# Side-chain replacements in a minibinder against a bacterial nucleotidyltransferase domain

A surface that mixes greasy and charged groups poses a chemical problem: a partner must cover the nonpolar patches without stranding nearby charges away from water. The site considered here, on a bacterial nucleotidyltransferase domain-containing protein, is such a surface, with phenylalanines and isoleucines set among acidic and basic side chains.

Target sequence: MATIPNKIKNIIFEFINELEKNNIPIDEIFLFGSYAKGNYTPESDIDLLIVSPIFQGDIIEDKKKIRKYILKISSYLEIIPCSRKEFQKKNPFIKEITKKGLKITPSNTTFQ

The starting binder was a helical protein of 82 residues: DDDEDEIILRIEAIVKRYSRLIIEIAAEGEYDESEKQELLESLLSLVDKLLRRFAGNERIRKHIKELKERYSEKIIEFFRNR

The predicted pose of the binder on its target:
């Protein structure tokens, strides 16, 4: 069973709360990368895939929509923004992240 | 001009990270040639979107094309050696 440090869980929780507080809807959110695999170091990024209706599939513009919240909460957050259309297509890249990642439930902030 | 340097650095970070993730995915699983091609196409699709976004900026487009060549070659070389 992968164990995510409490500090990292708190950062993710605060980030989700910040997005919701600013009316940024979250359809789905997945933790992937080293924290999901358990091979993280203190320098590891916190890798999140976030599905939201505000993302339109232009990675430059979509990242701009959330950059200030990343900077406010933690610069270790590395977000892959994912539009509803991209999530529905589930190319192999998205498919593997959702398969091997840990789904986070924004309404109750539990990791499964 | 000063914003262009920042944009170029941001684009490079995005393309490099996307390429690294593709290689990690391919290393952690067994994929047939069709699936490997689809993984490569996900990078090429990202690059195509970036090129369209910067259609009026030849300096930025030059860097995107260099990144495309560099990182698609890295992915193809990884696939060849697996």
């Amino acid at each position: 069973m992968a164990t995510i440090p409490n500090k990292i869980k708190n950062i993710i929780f605060e980030f989700i709360n910040e997005l919701e507080k600013n009316n940024i809807p979250i359809d789905e959110i997945f933790l992937f990368g080293s924290y999901a695999k358990g091979n993280y170091t203190p320098e590891s990024d916190i890798d999140l895939l976030i599905v939201s209706p505000i993302f339109q599939g232009d990675i430059i513009e979509d990242k701009k929509k959330i950059r200030k919240y990343i900077l406010k909460i933690s610069s270790y957050l590395e977000i892959i923004p994912c539009s509803r259309k991209e999530f529905q297509k589930k190319n192999p890249f998205i498919k593997e992240i959702t398969k091997k990642g840990l789904k986070i439930t924004p309404s109750n902030t539990t990791f499964q | 001009d000063d914003d262009e340097d920042e944009i170029i650095l941001r684009i490079e970070a995005i393309v490099k990270r996307y390429s690294r993730l593709i290689i990690e995915i391919a290393a952690e699983g067994e994929y047939d040639e069709s699936e490997k091609q689809e993984l490569l196409e996900s990078l090429l699709s990202l690059v195509d979107k970036l090129l369209r976004r910067f259609a009026g900026n030849e300096r930025i487009r030059k860097h995107i094309k260099e990144l495309k060549e560099r990182y698609s070659e890295k992915i193809i070389e990884f696939f060849r050696n697996r």

All structures and effects described here came from comparing computer predictions, and none was measured. Each variant was built on the baseline, meaning the best design up to that point, and judged against it.

## I11V/I25M/L46K

In the binder's first helix, I11 grazed target I60, and I25 lay against target F93 and E96. L46, in the second helix, rested on target I59.

The variant was a poorer predicted binder and could not be placed reliably on the target. A lysine facing nonpolar I59 may have been costly, but the three effects could not be separated.

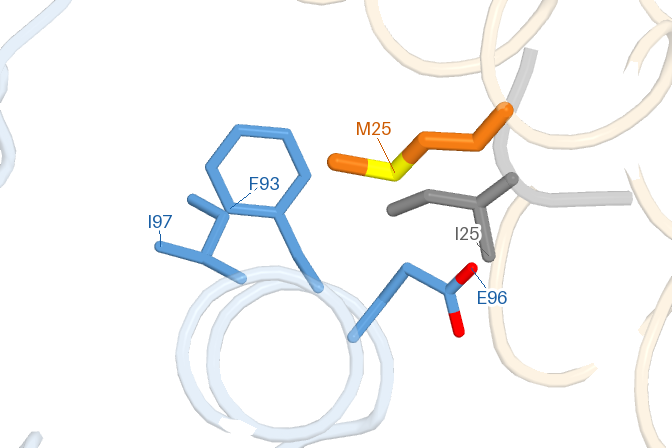
I25M beside target F93, E96 and I97, with the old side chain gray, the new one orange and target residues blue. In every panel, a dashed line is a polar contact in that particular model; the description keeps to bonds found in a majority of the models.

## I11V/R17W/E24D

These replacements all lay in the first helix. Binder R17 formed salt bridges with target D47 and E78, while I11 and E24 only brushed target I60 and K37, respectively.

This combination came out behind in the prediction, with no dependable binding geometry. Tryptophan cannot balance the charge of carboxylates, which makes R17W a plausible cause.

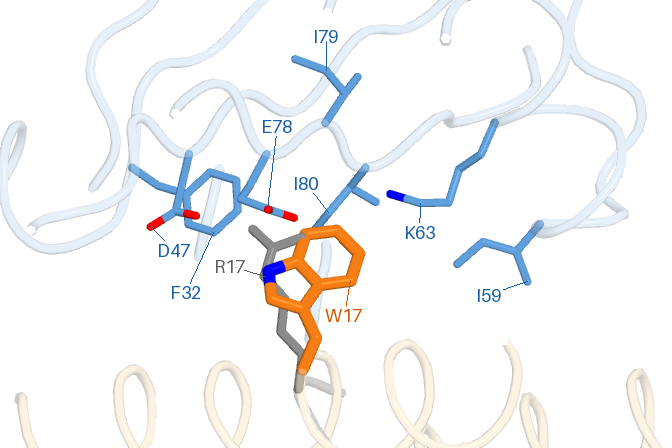
R17W with nearby target residues including D47, K63 and E78.

## R17F/I25K/E28Q

Along the first helix, R17 paired with target D47 and E78, I25 touched target F93 and E96, and E28 formed a salt bridge with target K37.

Together, the replacements were expected to reduce affinity greatly, and the arrangement of the complex became uncertain. Removing two paired charges while adding one beside an aromatic ring probably compounded the damage.

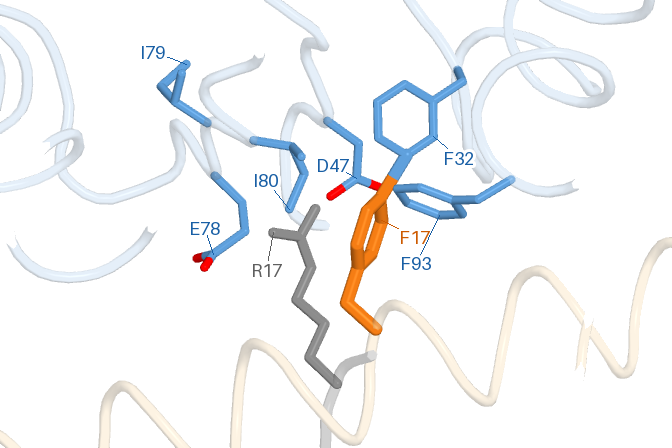
R17F among target F32, D47, E78 and I80.

## I25W

Binder I25, which met target F93 and E96 from the first helix, was replaced by tryptophan.

The variant was predicted to bind much more tightly and became the baseline. W25 kept both neighbors and also reached target I97. Elsewhere on the helix, binder R10, R17 and Y18 gained contacts with target R67, I80 and I59, respectively. The broad indole ring probably covered nonpolar surface beyond the reach of isoleucine, and may have helped seat the whole helix.

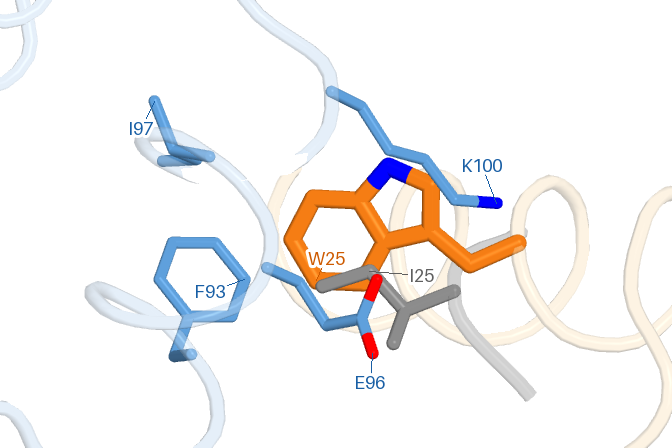
I25W next to target F93, E96, I97 and K100.

## N81A

N81, in the binder's third helix, had no lasting contact with the target.

Predicted affinity was essentially unchanged, and the replacement was dropped. Alanine made no steady contact either, as expected away from the interface.

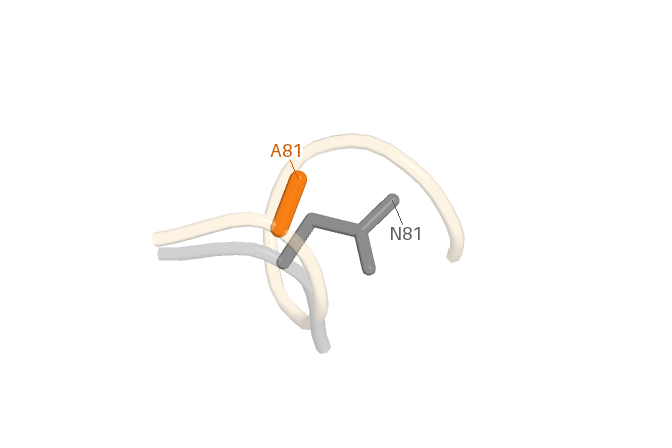
N81A, with no target residue close enough to draw.

## L21F/L46F/K49R

First-helix L21 sat against target F32 and F93. In the second helix, L46 touched target I59 and K49 paired with target E86.

The variant came out level in the prediction, so the baseline stood. All three new residues kept those partners, and F21 also reached target G33 and D47. However, binder R17 lost its salt bridge to target E78, and binder R10 and Y18 lost packing against target R67 and I59. Gains and losses may have cancelled.

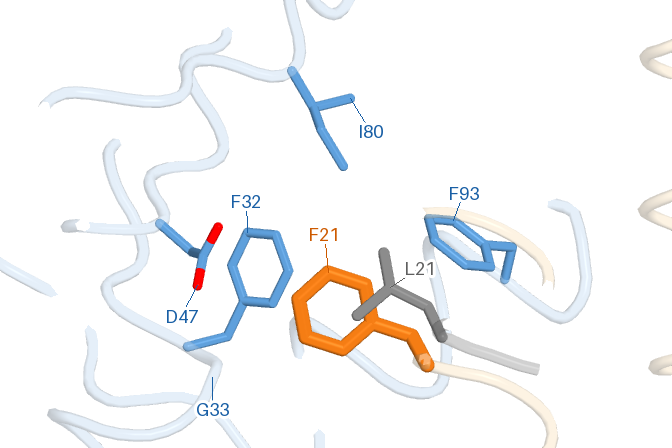
L21F near target F32, G33, D47 and F93.

## I14A/I22F/R53N

In the first helix, I14 nestled against target I59 and K63, and I22 against target F93. Second-helix R53 formed salt bridges with target D58 and E61.

A far poorer predicted binder resulted, with no trustworthy placement. Alanine may have left a cavity, phenylalanine may have crowded its neighbors, and asparagine had no charge to offer the acids.

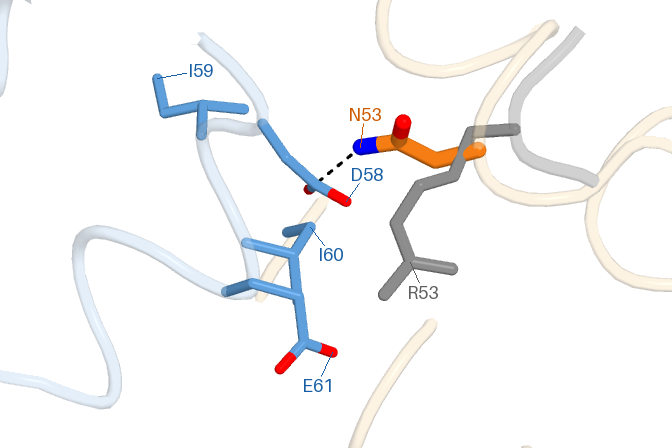
R53N alongside target D58, I59, I60 and E61.

## L39M

L39, in the binder's second helix, leaned on target P92.

Exchanging it for methionine was expected to reduce affinity sharply. M39 only skimmed target P92 and F93, while binder E38 and R53 lost their packing against target P92 and D58. Branched leucine probably fitted the proline ring better than flexible methionine did. Similar hydrophobicity does not make side chains interchangeable.

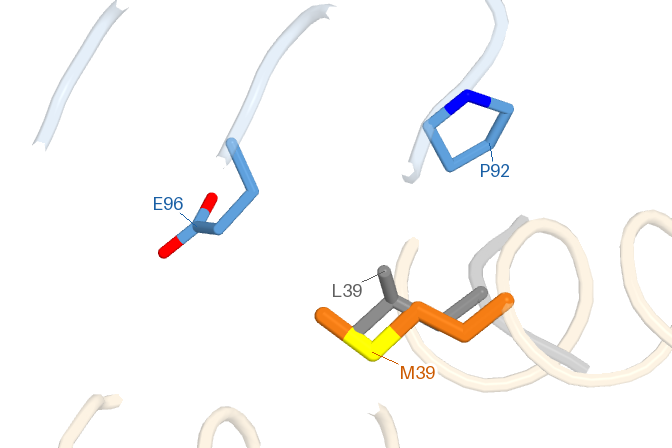
L39M beside target P92 and E96.

## L9A

Binder L9 belonged to the first helix but made no persistent target contact.

The prediction hardly moved, and leucine was retained. A9 also stayed clear of the target, suggesting that this position contributed little to the interface.

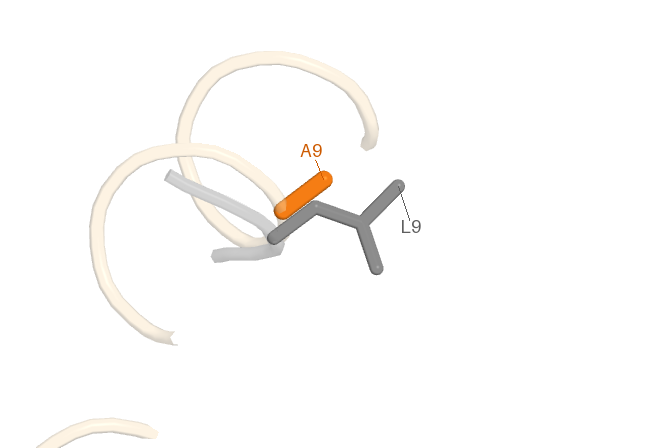
L9A, with no target residue within drawing range.

## Y31K

Y31, in the loop after the binder's first helix, lay against target E96 and hydrogen-bonded to both E96 and K100.

The variant was predicted to bind about as tightly as the baseline and was not kept. K31 formed a salt bridge with E96 but also approached positively charged K100, so repulsion may have offset the attraction.

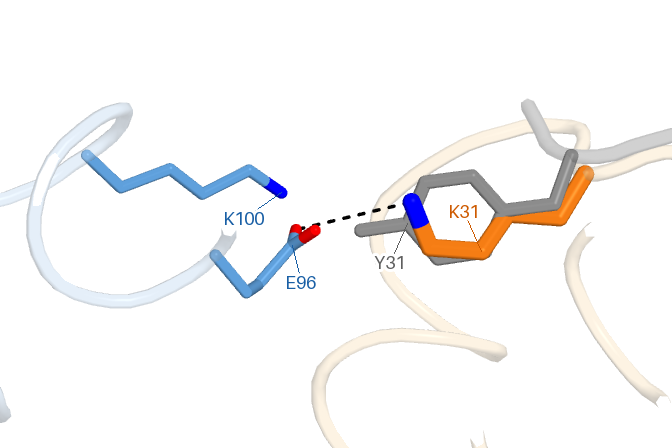
Y31K with target E96 and K100.

## R53F

In the second helix, R53 rested on target D58 and paired its charge with D58 and E61.

With phenylalanine there, the design came out far behind in the prediction. F53 touched target D58, I60 and E61, but the salt bridges were gone, and binder L39 lost contact with target P92. Nonpolar contact apparently could not substitute for a positive charge at this acidic patch.

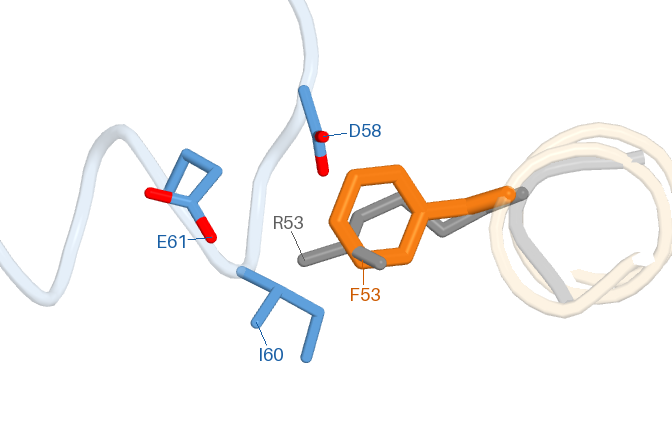
R53F near target D58, I60 and E61.

## Y18L/L21D/Y31F

In the first helix, Y18 touched target I59 and F93, and L21 lay against target F32 and F93. Loop residue Y31 hydrogen-bonded to target E96 and K100.

The variant was predicted to bind much more weakly, and its position on the target was uncertain. Aspartate between aromatic rings was a likely liability, though the other replacements may have contributed.

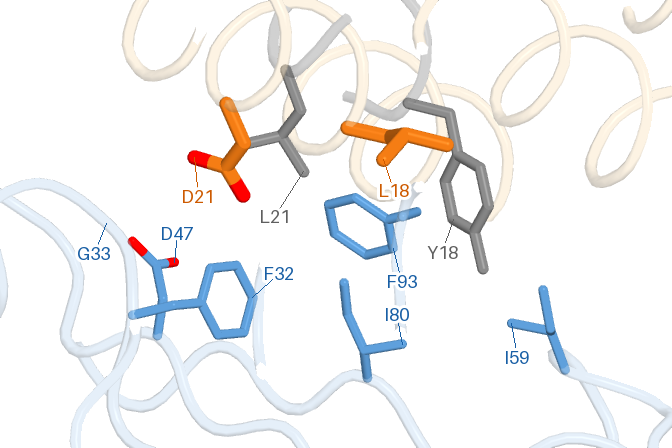
L21D and Y18L among target F32, D47, I59 and F93.

## S42W

Binder S42, a small residue in the second helix, touched target P92.

Tryptophan left predicted affinity about the same and was not adopted. W42 hydrogen-bonded to target N91 and spread over N91, P92 and F93, while binder Y18 reached target I80. The salt bridge from binder K49 to target E86 disappeared, perhaps cancelling the benefit.

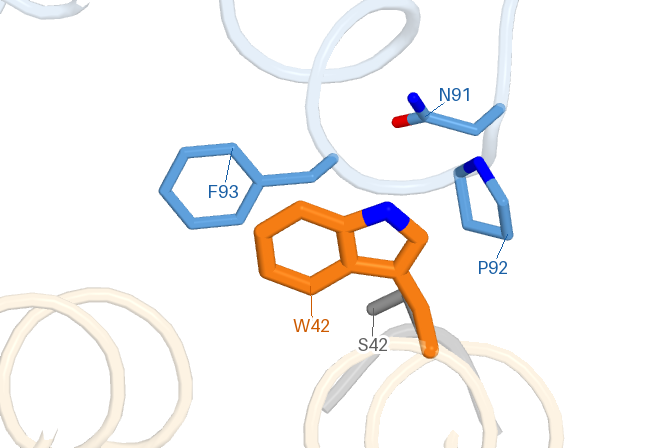
S42W beside target N91, P92 and F93.

## Y18L

From the first helix, Y18 spanned target I59 and F93.

The leucine variant was predicted to bind more weakly. L18 kept only F93, and binder L21, E38 and F54 lost contact with target F93, P92 and I60, respectively. A new salt bridge between binder D2 and target K64 did not compensate. The shorter side chain may have loosened the surrounding fit.

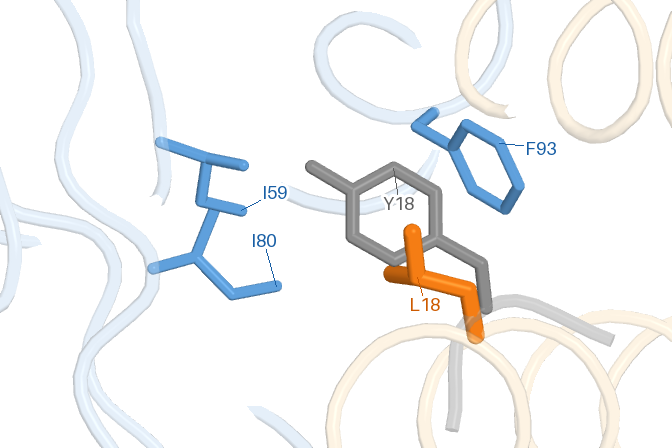
Y18L among target I59, I80 and F93.

## I7T/Y18R/R53K

In the first helix, I7 had no regular target partner, while Y18 touched target I59 and F93. Second-helix R53 paired with target D58 and E61.

The combination came out ahead in the prediction and became the baseline. K53 preserved both salt bridges and added contact with target I60. R18 kept only F93, and T7 stayed off the target. Binder I22, E24 and Y31 lost contacts with target F93, K37 and K100, respectively. Lysine's mix of charge and nonpolar reach may have helped, but the contacts did not clearly explain the gain.

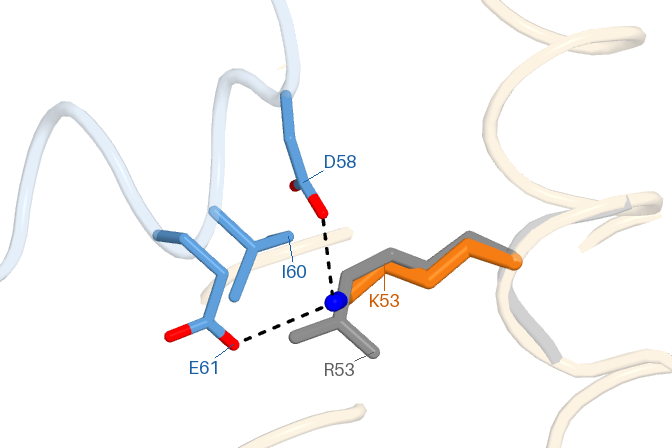
R53K beside target D58, I60 and E61.

## R10L/W25R/E30K

First-helix R10 lay against like-charged target R67, and W25 covered target F93, E96, I97 and K100. Loop residue E30 had no lasting target contact.

This variant was a far poorer predicted binder. L10 touched target K63 and K64, and K30 found no partner. R25 paired with target E96 but gave up tryptophan's packing, and binder Y31 lost its hold on E96. Uncovering the patch around F93 was probably costly, although W25R was never tested alone.

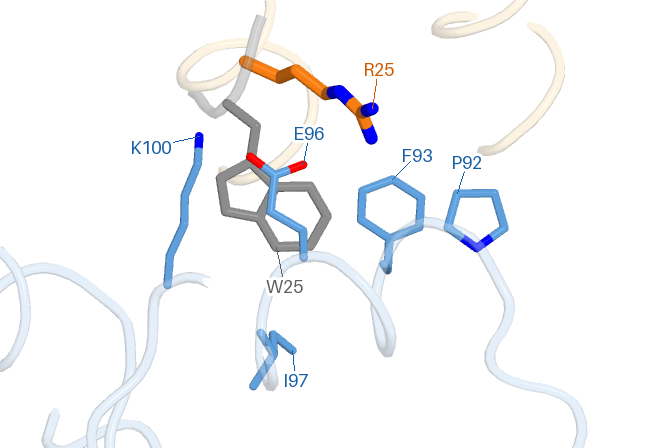
W25R near target F93, E96, I97 and K100.

## R10E/Y31R/E38L

First-helix R10 faced target R67, loop residue Y31 hydrogen-bonded to target E96, and second-helix E38 touched target P92.

Expected affinity barely changed, so the baseline stayed. E10 and R31 formed salt bridges with R67 and E96, respectively, and L38 kept P92. Charges must shed water to pair, which may explain why the new bridges brought no net gain.

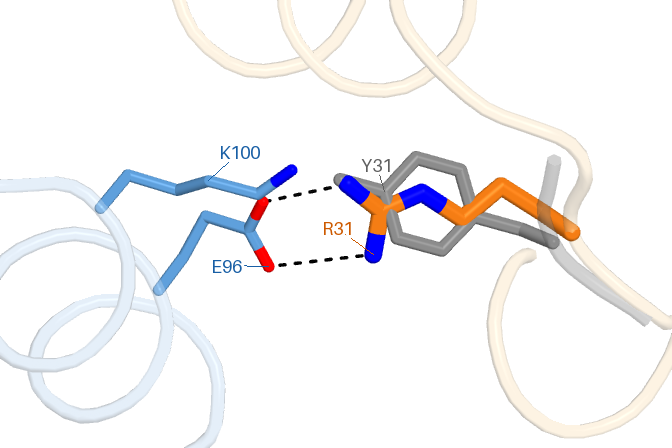
Y31R with target E96 and K100.

## R17K/E38G/R82H

First-helix R17 paired with target D47 and E78, hydrogen-bonded to the E78 backbone and touched target I80. Second-helix E38 rested on target P92, while terminal R82 had no steady partner.

The replacements were expected to enhance affinity, and the variant became the baseline. K17 bridged target D45 and D47, G38 only grazed P92, and H82 stayed clear. Lysine may have suited this pair of aspartates, but other contacts were lost and no single replacement could be credited.

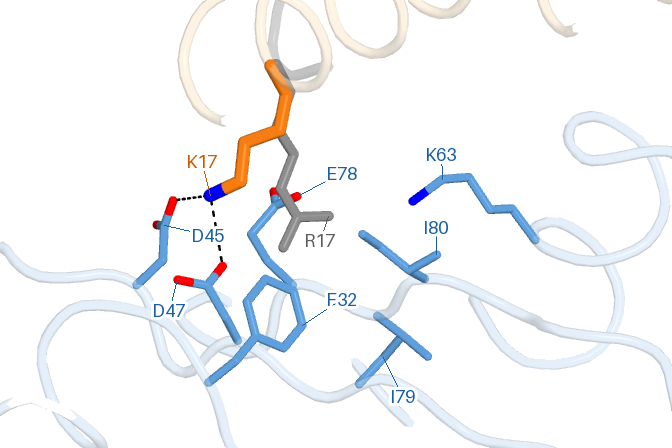
R17K among target D45, D47, E78 and I80.

## E28G

E28, in the binder's first helix, formed a salt bridge with target K37.

Glycine came out even in the prediction and was not carried forward. G28 made no persistent contact, suggesting that the bridge had contributed little.

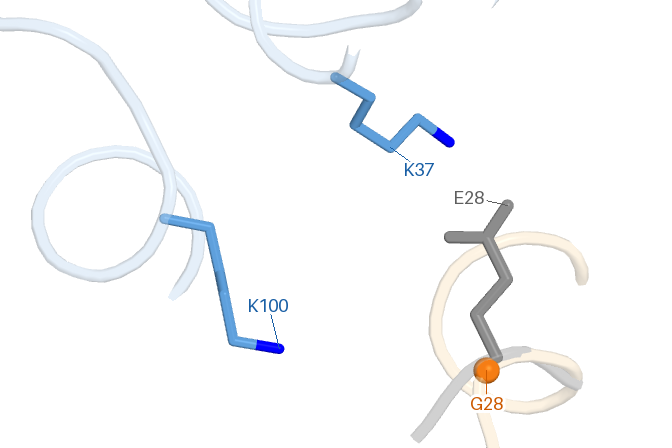
E28G near target K37 and K100.

## What the predictions favored

The best design carried I7T/R17K/Y18R/W25 in place of the starting first-helix residues, along with E38G/R53K/R82H, and was predicted to bind far more tightly than the start. Among these changes, only I25W was tested alone.

Final sequence: DDDEDETILRIEAIVKKRSRLIIEWAAEGEYDESEKQGLLESLLSLVDKLLRKFAGNERIRKHIKELKERYSEKIIEFFRNH

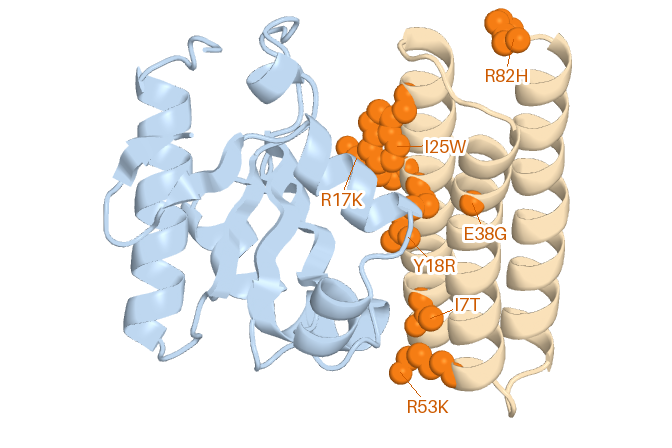
The final complex, with the target pale blue, the binder pale orange and side chains that differ from the start as orange spheres.

The predictions favored broad nonpolar coverage, above all tryptophan at binder position 25 over target F93 and I97. Binder L21 met target F32 and F93, L39 met P92, and I14 and L50 covered target I59 and I60. At position 18, tyrosine and arginine both featured in baselines, whereas shorter leucine fell behind.

They also favored positive charges at binder positions 17 and 53, facing the acidic patches around target D47 and D58. Variants that removed either charge, put a charge at position 21 or 25, or exchanged L39 for methionine were poorer predicted binders, though most such changes came in combinations. Extra bulk or salt bridges elsewhere offered little predicted benefit.